# Designing a minibinder against an anti-sigma factor antagonist

The target was an anti-sigma factor antagonist from Eubacteriales.

Target sequence: MLELQTIVKGTDRMIELIGELDIATVDKFKTSVEEARQGATALILNMEKLSFVDSTGVGGLLNVIKSLKNDNIDVKIRNLSAEVYEVFDLLGLPMLLGREVFEQRE

Starting binder: SSRWLEQYARAVPLLGVIYDFIEDEARETFSEEEIEEIEEEVIEEMGEPESVEEGFAVLQRFYEAVQERQ

Predicted starting complex, target first:
Amino acid sequence: MLELQTIVKGTDRMIELIGELDIATVDKFKTSVEEARQGATALILNMEKLSFVDSTGVGGLLNVIKSLKNDNIDVKIRNLSAEVYEVFDLLGLPMLLGREVFEQRE
Amino acid sequence: SSRWLEQYARAVPLLGVIYDFIEDEARETFSEEEIEEIEEEVIEEMGEPESVEEGFAVLQRFYEAVQERQ
Repeated sequence: MLELQTIVKGTDRMIELIGELDIATVDKFKTSVEEARQGATALILNMEKLSFVDSTGVGGLLNVIKSLKNDNIDVKIRNLSAEVYEVFDLLGLPMLLGREVFEQRE
Repeated sequence: SSRWLEQYARAVPLLGVIYDFIEDEARETFSEEEIEEIEEEVIEEMGEPESVEEGFAVLQRFYEAVQERQ
């Protein structure tokens, strides 16, 4: 199960991901991103409450972030648990997506 | 397919996801034959992986090789 909540502040968007990103939920995630990106110059994926990601979820995430970057939208991932971040790091996601996607601001 | 890296990566779901992402990106610039050549060079350089961890290292090198040629 995945719940998505979008906060709009001018041209900035933050999508809170709550639950699991997997084969059953990836289409819901993609749809929410497509809606949120309209008019956006920046988009934050808040993963504080993301508890699980499978291989299909990773694939969806990769494609969404590439698409946002191709449209010159500044995309960031924030608040990853140490456990999920370690999986993303093992997979090489910072290299594939760009390390700046995972940088925290001061 | 005769492409060893593709067949190897797709036997493990997470490796397959990473491989597909890299290949899709490479196809924006390179032909299937050129991609096969890059894969062969990576395997010659690194050898065939003997673990999932080595598989990820090979895919990371494959991505680097693609980026170097773009």

All structures here were modeled rather than measured, so take every effect on binding as a prediction.

## Binder helices 2 and 4 against the target's leucines and Lys66

Trial 1 changed the binder's Ile18 to Val and Tyr63 to Phe. Ile18 had rested on target Leu96, and Tyr63 on target Met95 and Leu96. The pair was predicted to stabilize the complex and became the working design. Val18 now reached target Leu91 as well, Phe63 kept the tyrosine's partners, and binder Glu64 settled against Met95. A smaller side chain may have seated better, or losing a hydroxyl may have suited this oily surface; we cannot separate the two.

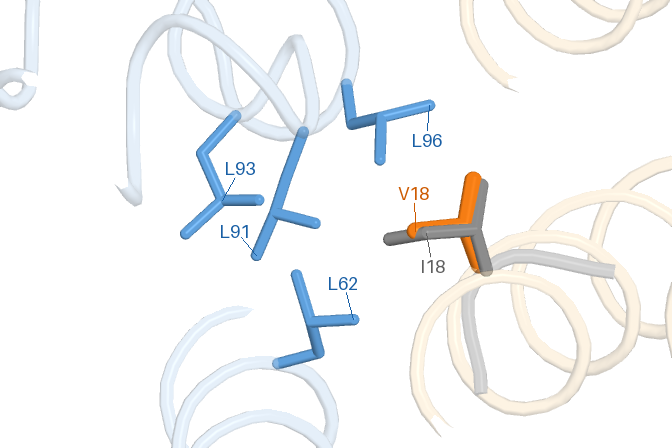
Ile18 to Val near target Leu62, Leu91, Leu93 and Leu96, with the old side chain gray, the new one orange and target residues blue. Here and below, any dashes link polar atoms that lie close in one sampled model; only those that persist from model to model count as bonds in the text.

Trial 2 took Ile22 to Thr, Glu25 to Asp and Glu53 to Val. Ile22 had leaned on target Leu96, Glu25 had lain against target Lys66 in a salt bridge, and Glu53 had grazed target Leu90. The set was predicted to be harmless, but with no gain it was left behind. Thr22 only brushed Leu96, binder Val18 lost its packing there, and Val53 still grazed Leu90. Asp25 kept the salt bridge, so perhaps charge mattered more than length.

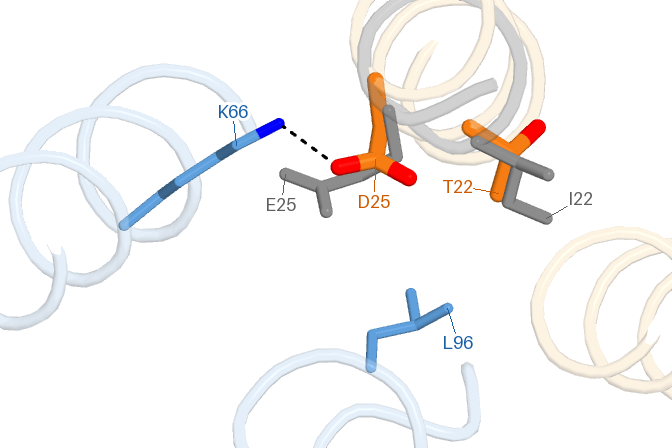
Glu25 to Asp and Ile22 to Thr, with target Lys66 and Leu96.

In trial 3, Phe21 went to Met and Glu28 to Gln. The phenylalanine had nestled against target Leu62, Lys66 and Leu96, while the glutamate had paired with the charge of Lys66. This was predicted to destabilize the complex severely, and we kept the working design. The model could not place the binder reliably. Losing a broad, rigid ring or a complementary charge could each have contributed.

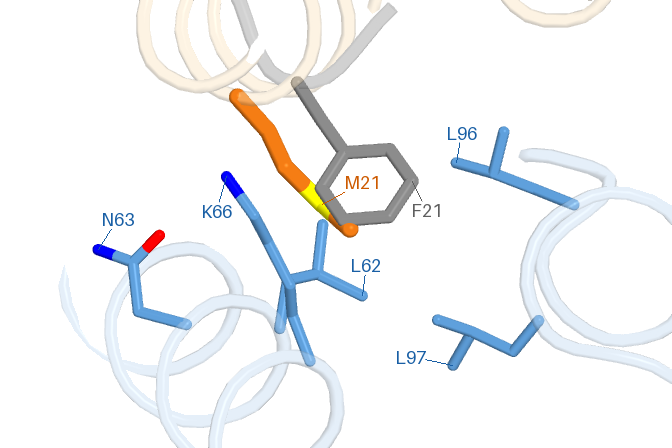
Phe21 to Met among target Leu62, Asn63, Lys66, Leu96 and Leu97.

Trial 4 combined Val12 to Asn, Phe56 to Val and Gln60 to Met. Val12, in a loop, had no lasting contact; Phe56 had touched target Leu90 and Leu91, and Gln60 target Met95. Together they were predicted to stabilize the complex greatly, and this became the working design. Asn12 stayed clear of the target and Val56 kept both leucines. Met60 spread across target Gly92, Met95 and Leu96, and binder Val17 gained target Gly59. A flexible, nonpolar chain plausibly fitted this patch better than an amide, though the result belonged to the whole set.

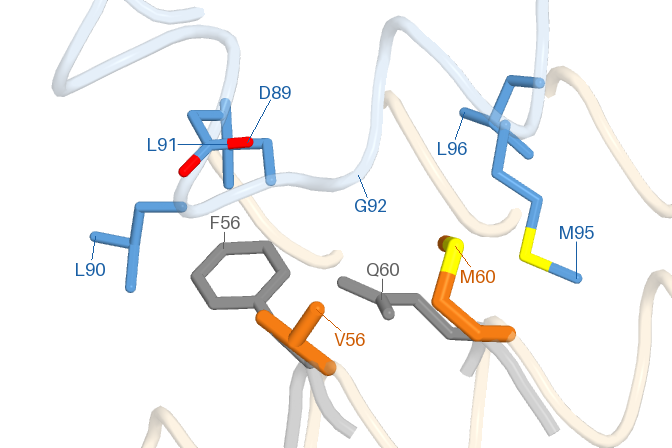
Gln60 to Met and Phe56 to Val beside target Leu90, Leu91, Gly92, Met95 and Leu96.

## Along helix 2, from the target's Ser55 to Lys66

Trial 5 brought Leu14 to Ser, Asp24 to Ser and Glu37 to Gln. Leu14 had sat against target Ser55 and Leu91, Asp24 had just reached target Lys66, and Glu37 had no regular partner. The predicted effect was neutral, so the working design stood. Ser14 kept Leu91 but lost Ser55, Ser24 formed a hydrogen bond to Lys66, and Gln37 stayed out of contact. These changes may have offset each other, or simply counted for little.

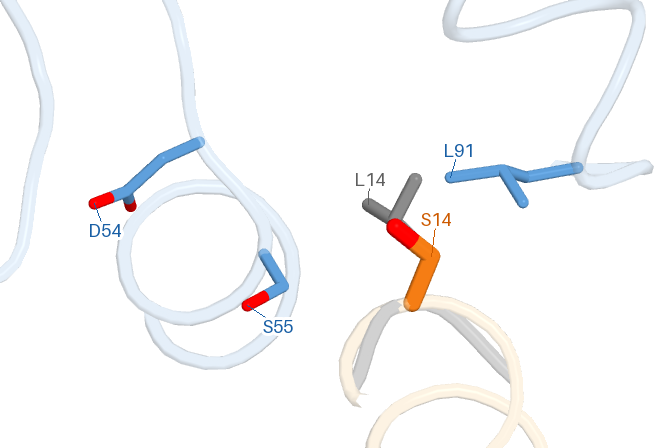
Leu14 to Ser, with target Asp54, Ser55 and Leu91.

In trial 6, Leu14 to Ser came with Gln7 to Asn and Gly16 to Ser. Of the old residues, only Leu14 had steadily met the target, at Ser55 and Leu91. These substitutions were predicted to be harmless, without earning a place. Ser14 again kept only Leu91, and the others found no partner. With no new hydrogen bond to compensate, the leucine's bulk seemed dispensable.

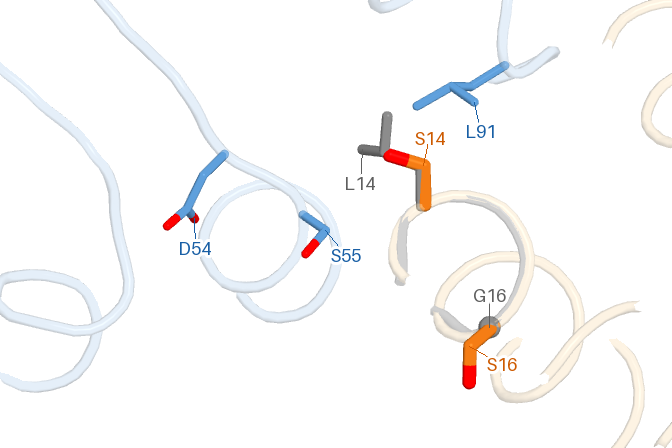
Leu14 to Ser and Gly16 to Ser, near target Asp54, Ser55 and Leu91.

Trial 7 tested just Leu14 to Ser and Asp24 to Ser, replacing the leucine on target Ser55 and Leu91 and the aspartate skimming target Lys66. Predicted stability hardly moved, and nothing was carried forward. Ser14 stayed on Leu91, while Ser24 merely skimmed Lys66. The hydrogen bond from trial 5 was therefore probably not a dependable feature.

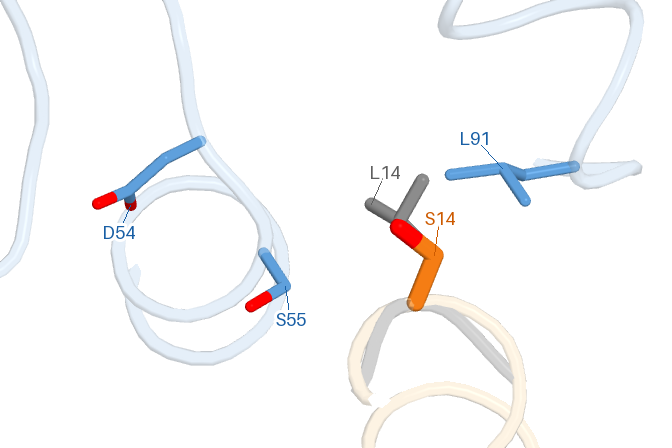
Leu14 to Ser opposite target Asp54, Ser55 and Leu91.

Trial 8 joined Ala11 to Gln, Asp24 to Ser and Ser51 to Thr. Only Asp24 had been in touch with the target, faintly, at Lys66. The combination was predicted to neither help nor harm, and was not kept. None of the new residues held a contact, which suggested that these positions lay outside the essential interface.

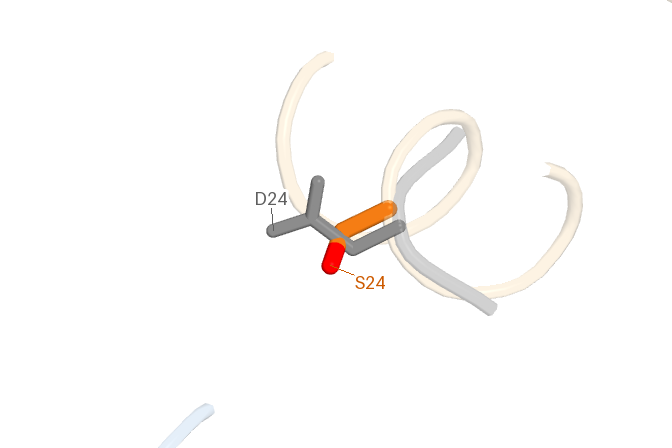
Asp24 to Ser, with no target residue near enough to draw.

For trial 9, the substitutions were Pro13 to Arg and Val18 to Leu. Pro13 had brushed target Ser55, and Val18 had fitted against target Leu91 and Leu96. The pair was predicted to be very harmful and was discarded. Arg13 made a hydrogen bond to Ser55, but Leu18 only glanced off target Leu62, Leu91, Leu93 and Leu96, and binder Val17 lost target Gly59. Leucine's longer reach may have held the helix away, or removing proline may have altered the helix's beginning. A new hydrogen bond did not guarantee a better design.

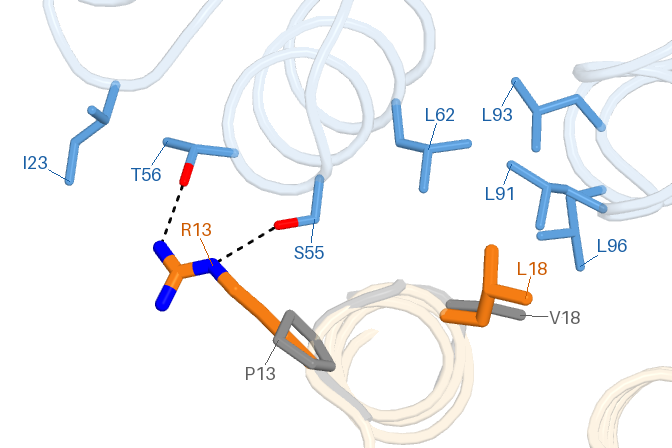
Val18 to Leu and Pro13 to Arg, with target Ser55, Leu62, Leu91, Leu93 and Leu96.

## The target's Met95 and the flanks of helix 2

Trial 10 changed Phe63 to Asp and Glu64 to Arg. Both had lain on target Met95, and Phe63 also on target Leu96. A large destabilization of the complex was predicted, and the working design remained. Asp63 kept only Leu96, and Arg64 had no stable contact, so both had let go of Met95. A carboxylate is costly to bury against nonpolar groups, which offered one likely reason, though the charge reversal next door could also have mattered.

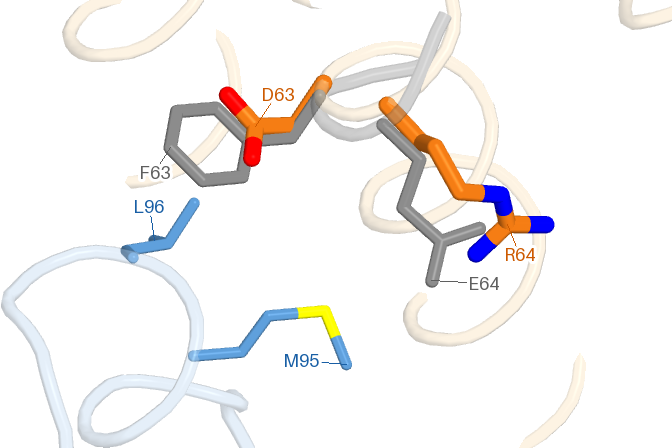
Phe63 to Asp and Glu64 to Arg, with target Met95 and Leu96.

Trial 11 made Val17 to Ala and Asp24 to Ala. Val17 had covered target Ser55, Val58 and Gly59; Asp24 had grazed target Lys66. The pair was predicted to be harmless but no better, and was set aside. Ala17 lightly touched the valine's partners and target Leu62, while Ala24 lost contact. Apparently a methyl group sufficed opposite this stretch of target helix.

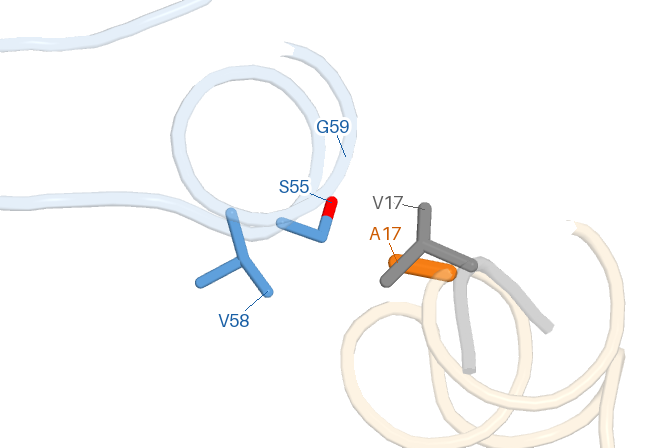
Val17 to Ala facing target Ser55, Val58 and Gly59.

In trial 12, Asp24 to Ser was paired with Thr29 to Ser. The aspartate had been at the fringe of target Lys66, and the threonine had no consistent contact. The prediction showed essentially no change in stability, and neither was adopted. The serines reproduced that same slight involvement, so there was probably little to lose or gain.

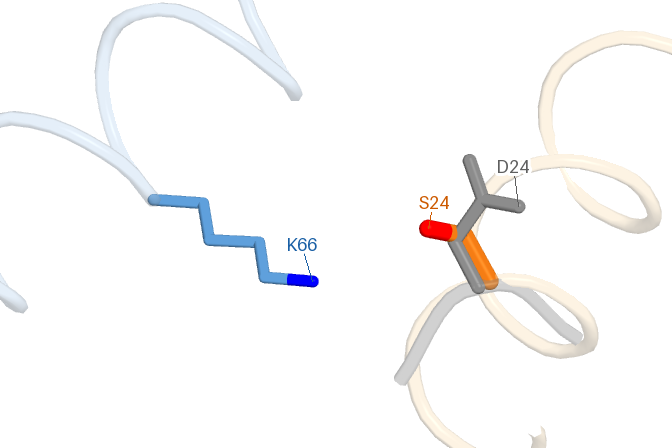
Asp24 to Ser beside target Lys66.

Trial 13 took Met60 to Glu, Phe63 to Met and Glu64 to Trp. All had rested on target Met95, with Met60 and Phe63 also on target Leu96, and Met60 on target Gly92. The set was predicted to destabilize the complex badly and was dropped. No trustworthy binding arrangement emerged. A charge on the nonpolar patch was a reasonable suspect, but so was the reshaping of its neighbors.

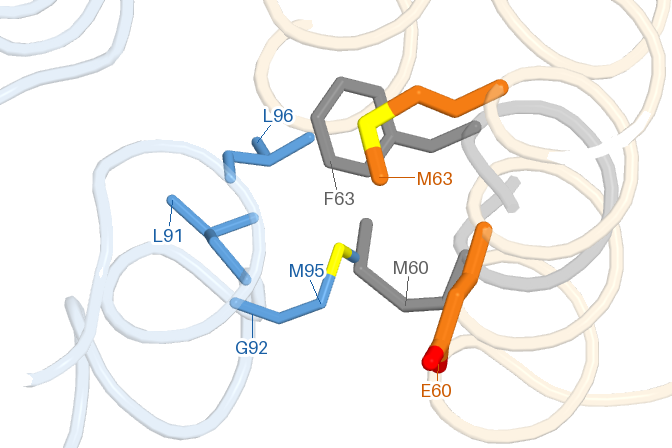
Met60 to Glu and Phe63 to Met, with target Leu91, Gly92, Met95 and Leu96.

Trial 14 combined Ala11 to Met with two reversions, Met60 to Gln and Phe63 to Tyr. Ala11 had been out of contact; Met60 and Phe63 had shared target Met95 and Leu96, with Met60 also on target Gly92. This was predicted to be strongly harmful, so the working design held. Gln60 kept only Met95, Tyr63 only Leu96, and Met11 found no partner. Binder Leu14 and Leu15 gained target Val58 and Leu91 respectively, but binder Val17 lost target Gly59 and binder Glu64 lost Met95. The result supported a preference for nonpolar side chains at 60 and 63, without apportioning it.

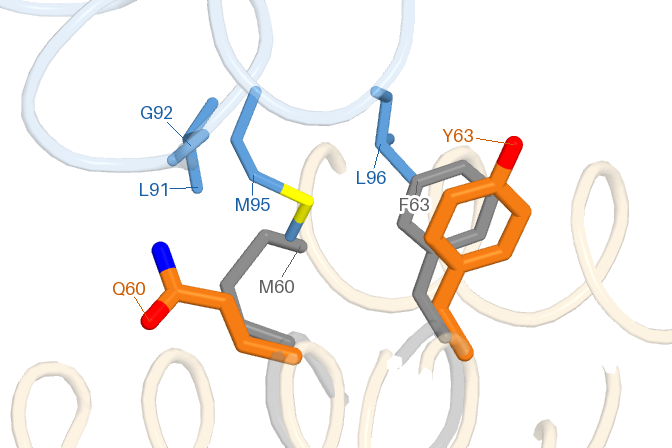
Met60 to Gln and Phe63 to Tyr, near target Leu91, Gly92, Met95 and Leu96.

Trial 15 changed Pro13 to Ser and Glu64 to Gln. Pro13 had lightly met target Ser55, and Glu64 had leaned on target Met95. The complex was predicted to be much less stable, and the pair was rejected. Both new residues kept those contacts, and only binder Val17's packing on target Gly59 disappeared. The contacts did not explain so large an effect; proline's backbone constraint or glutamate's charge may have been involved.

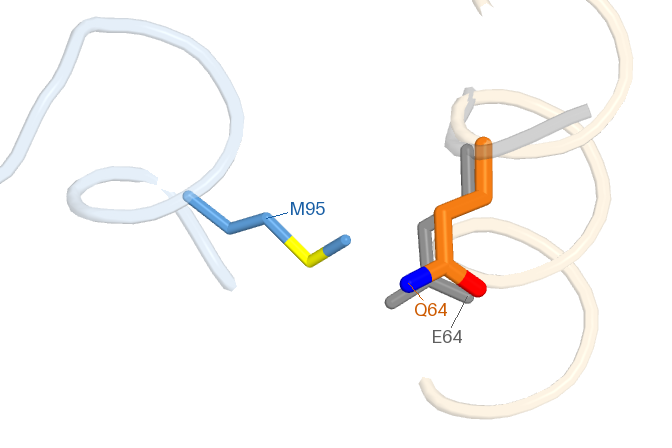
Glu64 to Gln next to target Met95.

## Across the face formed by helices 2 and 4

Trial 16 tried Asp24 to Ser with Ala65 to Val. Asp24 had only skirted target Lys66, and Ala65 had no steady partner. The substitutions were predicted to be harmless, and the working design stayed. Ser24 still skirted Lys66 and Val65 remained out of contact, so the extra nonpolar bulk presumably had no target surface to cover.

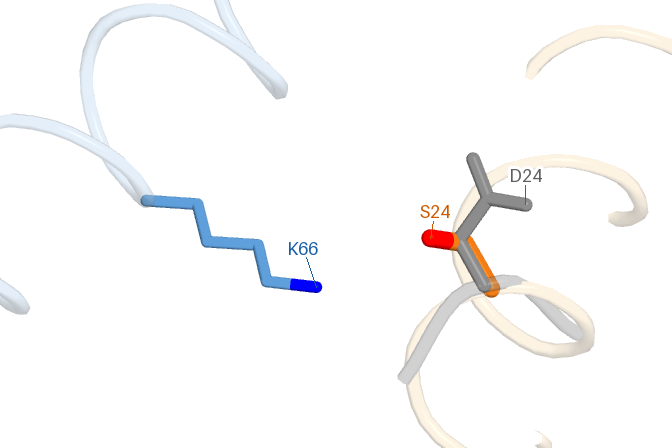
Asp24 to Ser, shown with target Lys66.

Trial 17 introduced Val17 to Pro, Phe21 to Tyr and Phe63 to Leu. Val17 had contacted target Ser55, Val58 and Gly59; Phe21, target Leu62, Lys66 and Leu96; and Phe63, target Met95 and Leu96. Their net effect was predicted to be neutral, and they were not retained. Pro17 kept only Gly59, Tyr21 added target Leu97, and Leu63 preserved the phenylalanine's contacts. Binder Asp24 now lay against Lys66 in a salt bridge, while binder Met60 lost Leu96. Keeping a ring at 21 and a hydrocarbon side chain at 63 may have been enough, though gains could have masked losses.

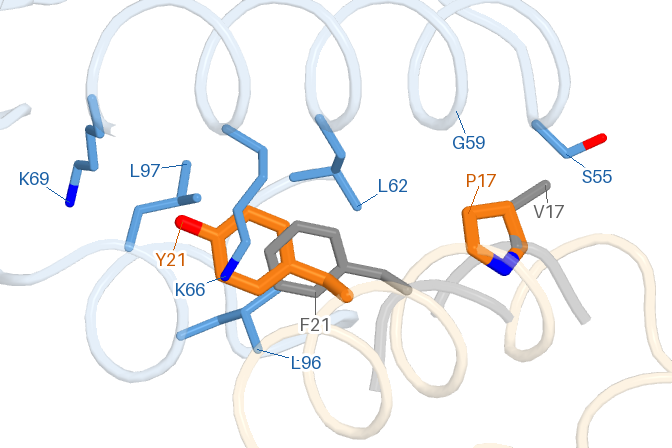
Phe21 to Tyr and Val17 to Pro, with target Ser55, Gly59, Leu62, Lys66, Leu96 and Leu97.

Trial 18 grouped Leu14 to Ser, Asp24 to Ser and Glu53 to Val. Leu14 had pressed on target Ser55 and Leu91, while Asp24 and Glu53 had brushed target Lys66 and Leu90 respectively. They were predicted to leave stability about where it was, and we did not keep them. Ser14 held Leu91, Ser24 hydrogen-bonded to Lys66, and Val53 lost contact. Once more the hydrogen bond brought no net benefit, perhaps because water competes well for an exposed lysine.

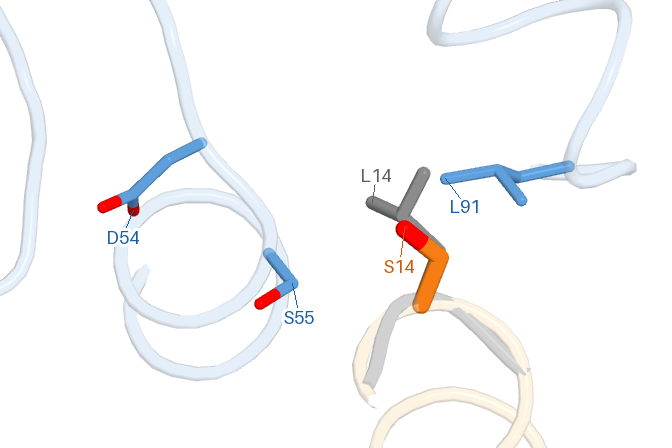
Leu14 to Ser alongside target Asp54, Ser55 and Leu91.

Trial 19 made Pro13 to Leu, Met60 to Val and Phe63 to Thr. Pro13 had grazed target Ser55, Met60 had spanned target Gly92, Met95 and Leu96, and Phe63 had shared the latter two. The set was predicted to be highly harmful and was not carried forward. The binder's position became too uncertain to read contacts from. Short, beta-branched residues probably reached the patch poorly and suited the helix less well, and the loss of proline may have added to that.

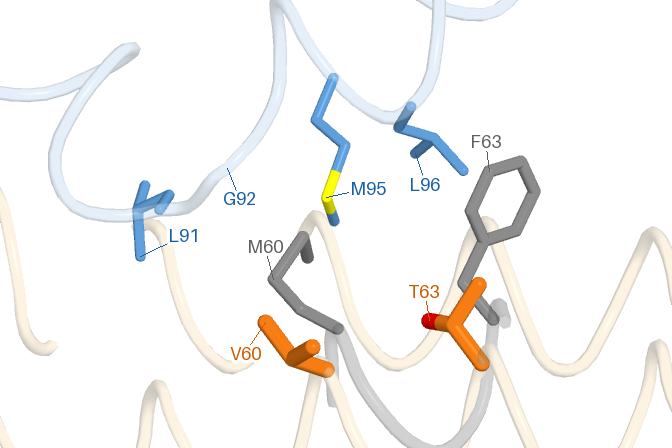
Met60 to Val and Phe63 to Thr, with target Leu91, Gly92, Met95 and Leu96.

## The whole interface

The best design was the one from trial 4, carrying Val12 to Asn, Ile18 to Val, Phe56 to Val, Gln60 to Met and Tyr63 to Phe. It was predicted to form a far more stable complex than the starting binder, with a confidently modeled interface.

Final binder: SSRWLEQYARANPLLGVVYDFIEDEARETFSEEEIEEIEEEVIEEMGEPESVEEGVAVLMRFFEAVQERQ

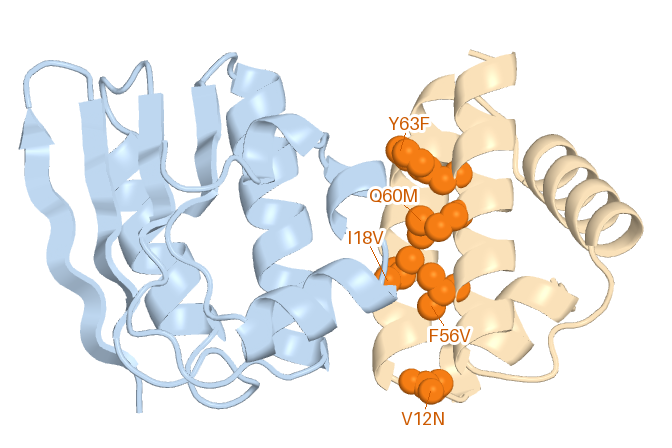
The whole final complex, with the target pale blue, the binder pale orange and the side chains that differ from the start as orange spheres.

So what did this target want? The predictions favored nonpolar coverage of its Leu91, Gly92, Met95 and Leu96. On binder helix 4, that meant a long, flexible methionine at 60 and phenylalanine at 63, with leucine tolerated at 63 in one combination and valine sufficient at 56. On helix 2, they favored a compact valine at 18 and an aromatic ring at 21 against target Leu62, Lys66 and Leu96, with binder Glu28 balancing the lysine's charge.

Binder positions 14, 17 and 24 accepted smaller side chains, and extra hydrogen bonds brought no predicted gain. The predictions argued against charged, polar or short branched residues at 60 and 63, and against leucine at 18. They also favored leaving binder Pro13 and Glu64 alone, since every design that replaced either fared far worse. Because substitutions always came in groups, each of these preferences remained an inference about its position.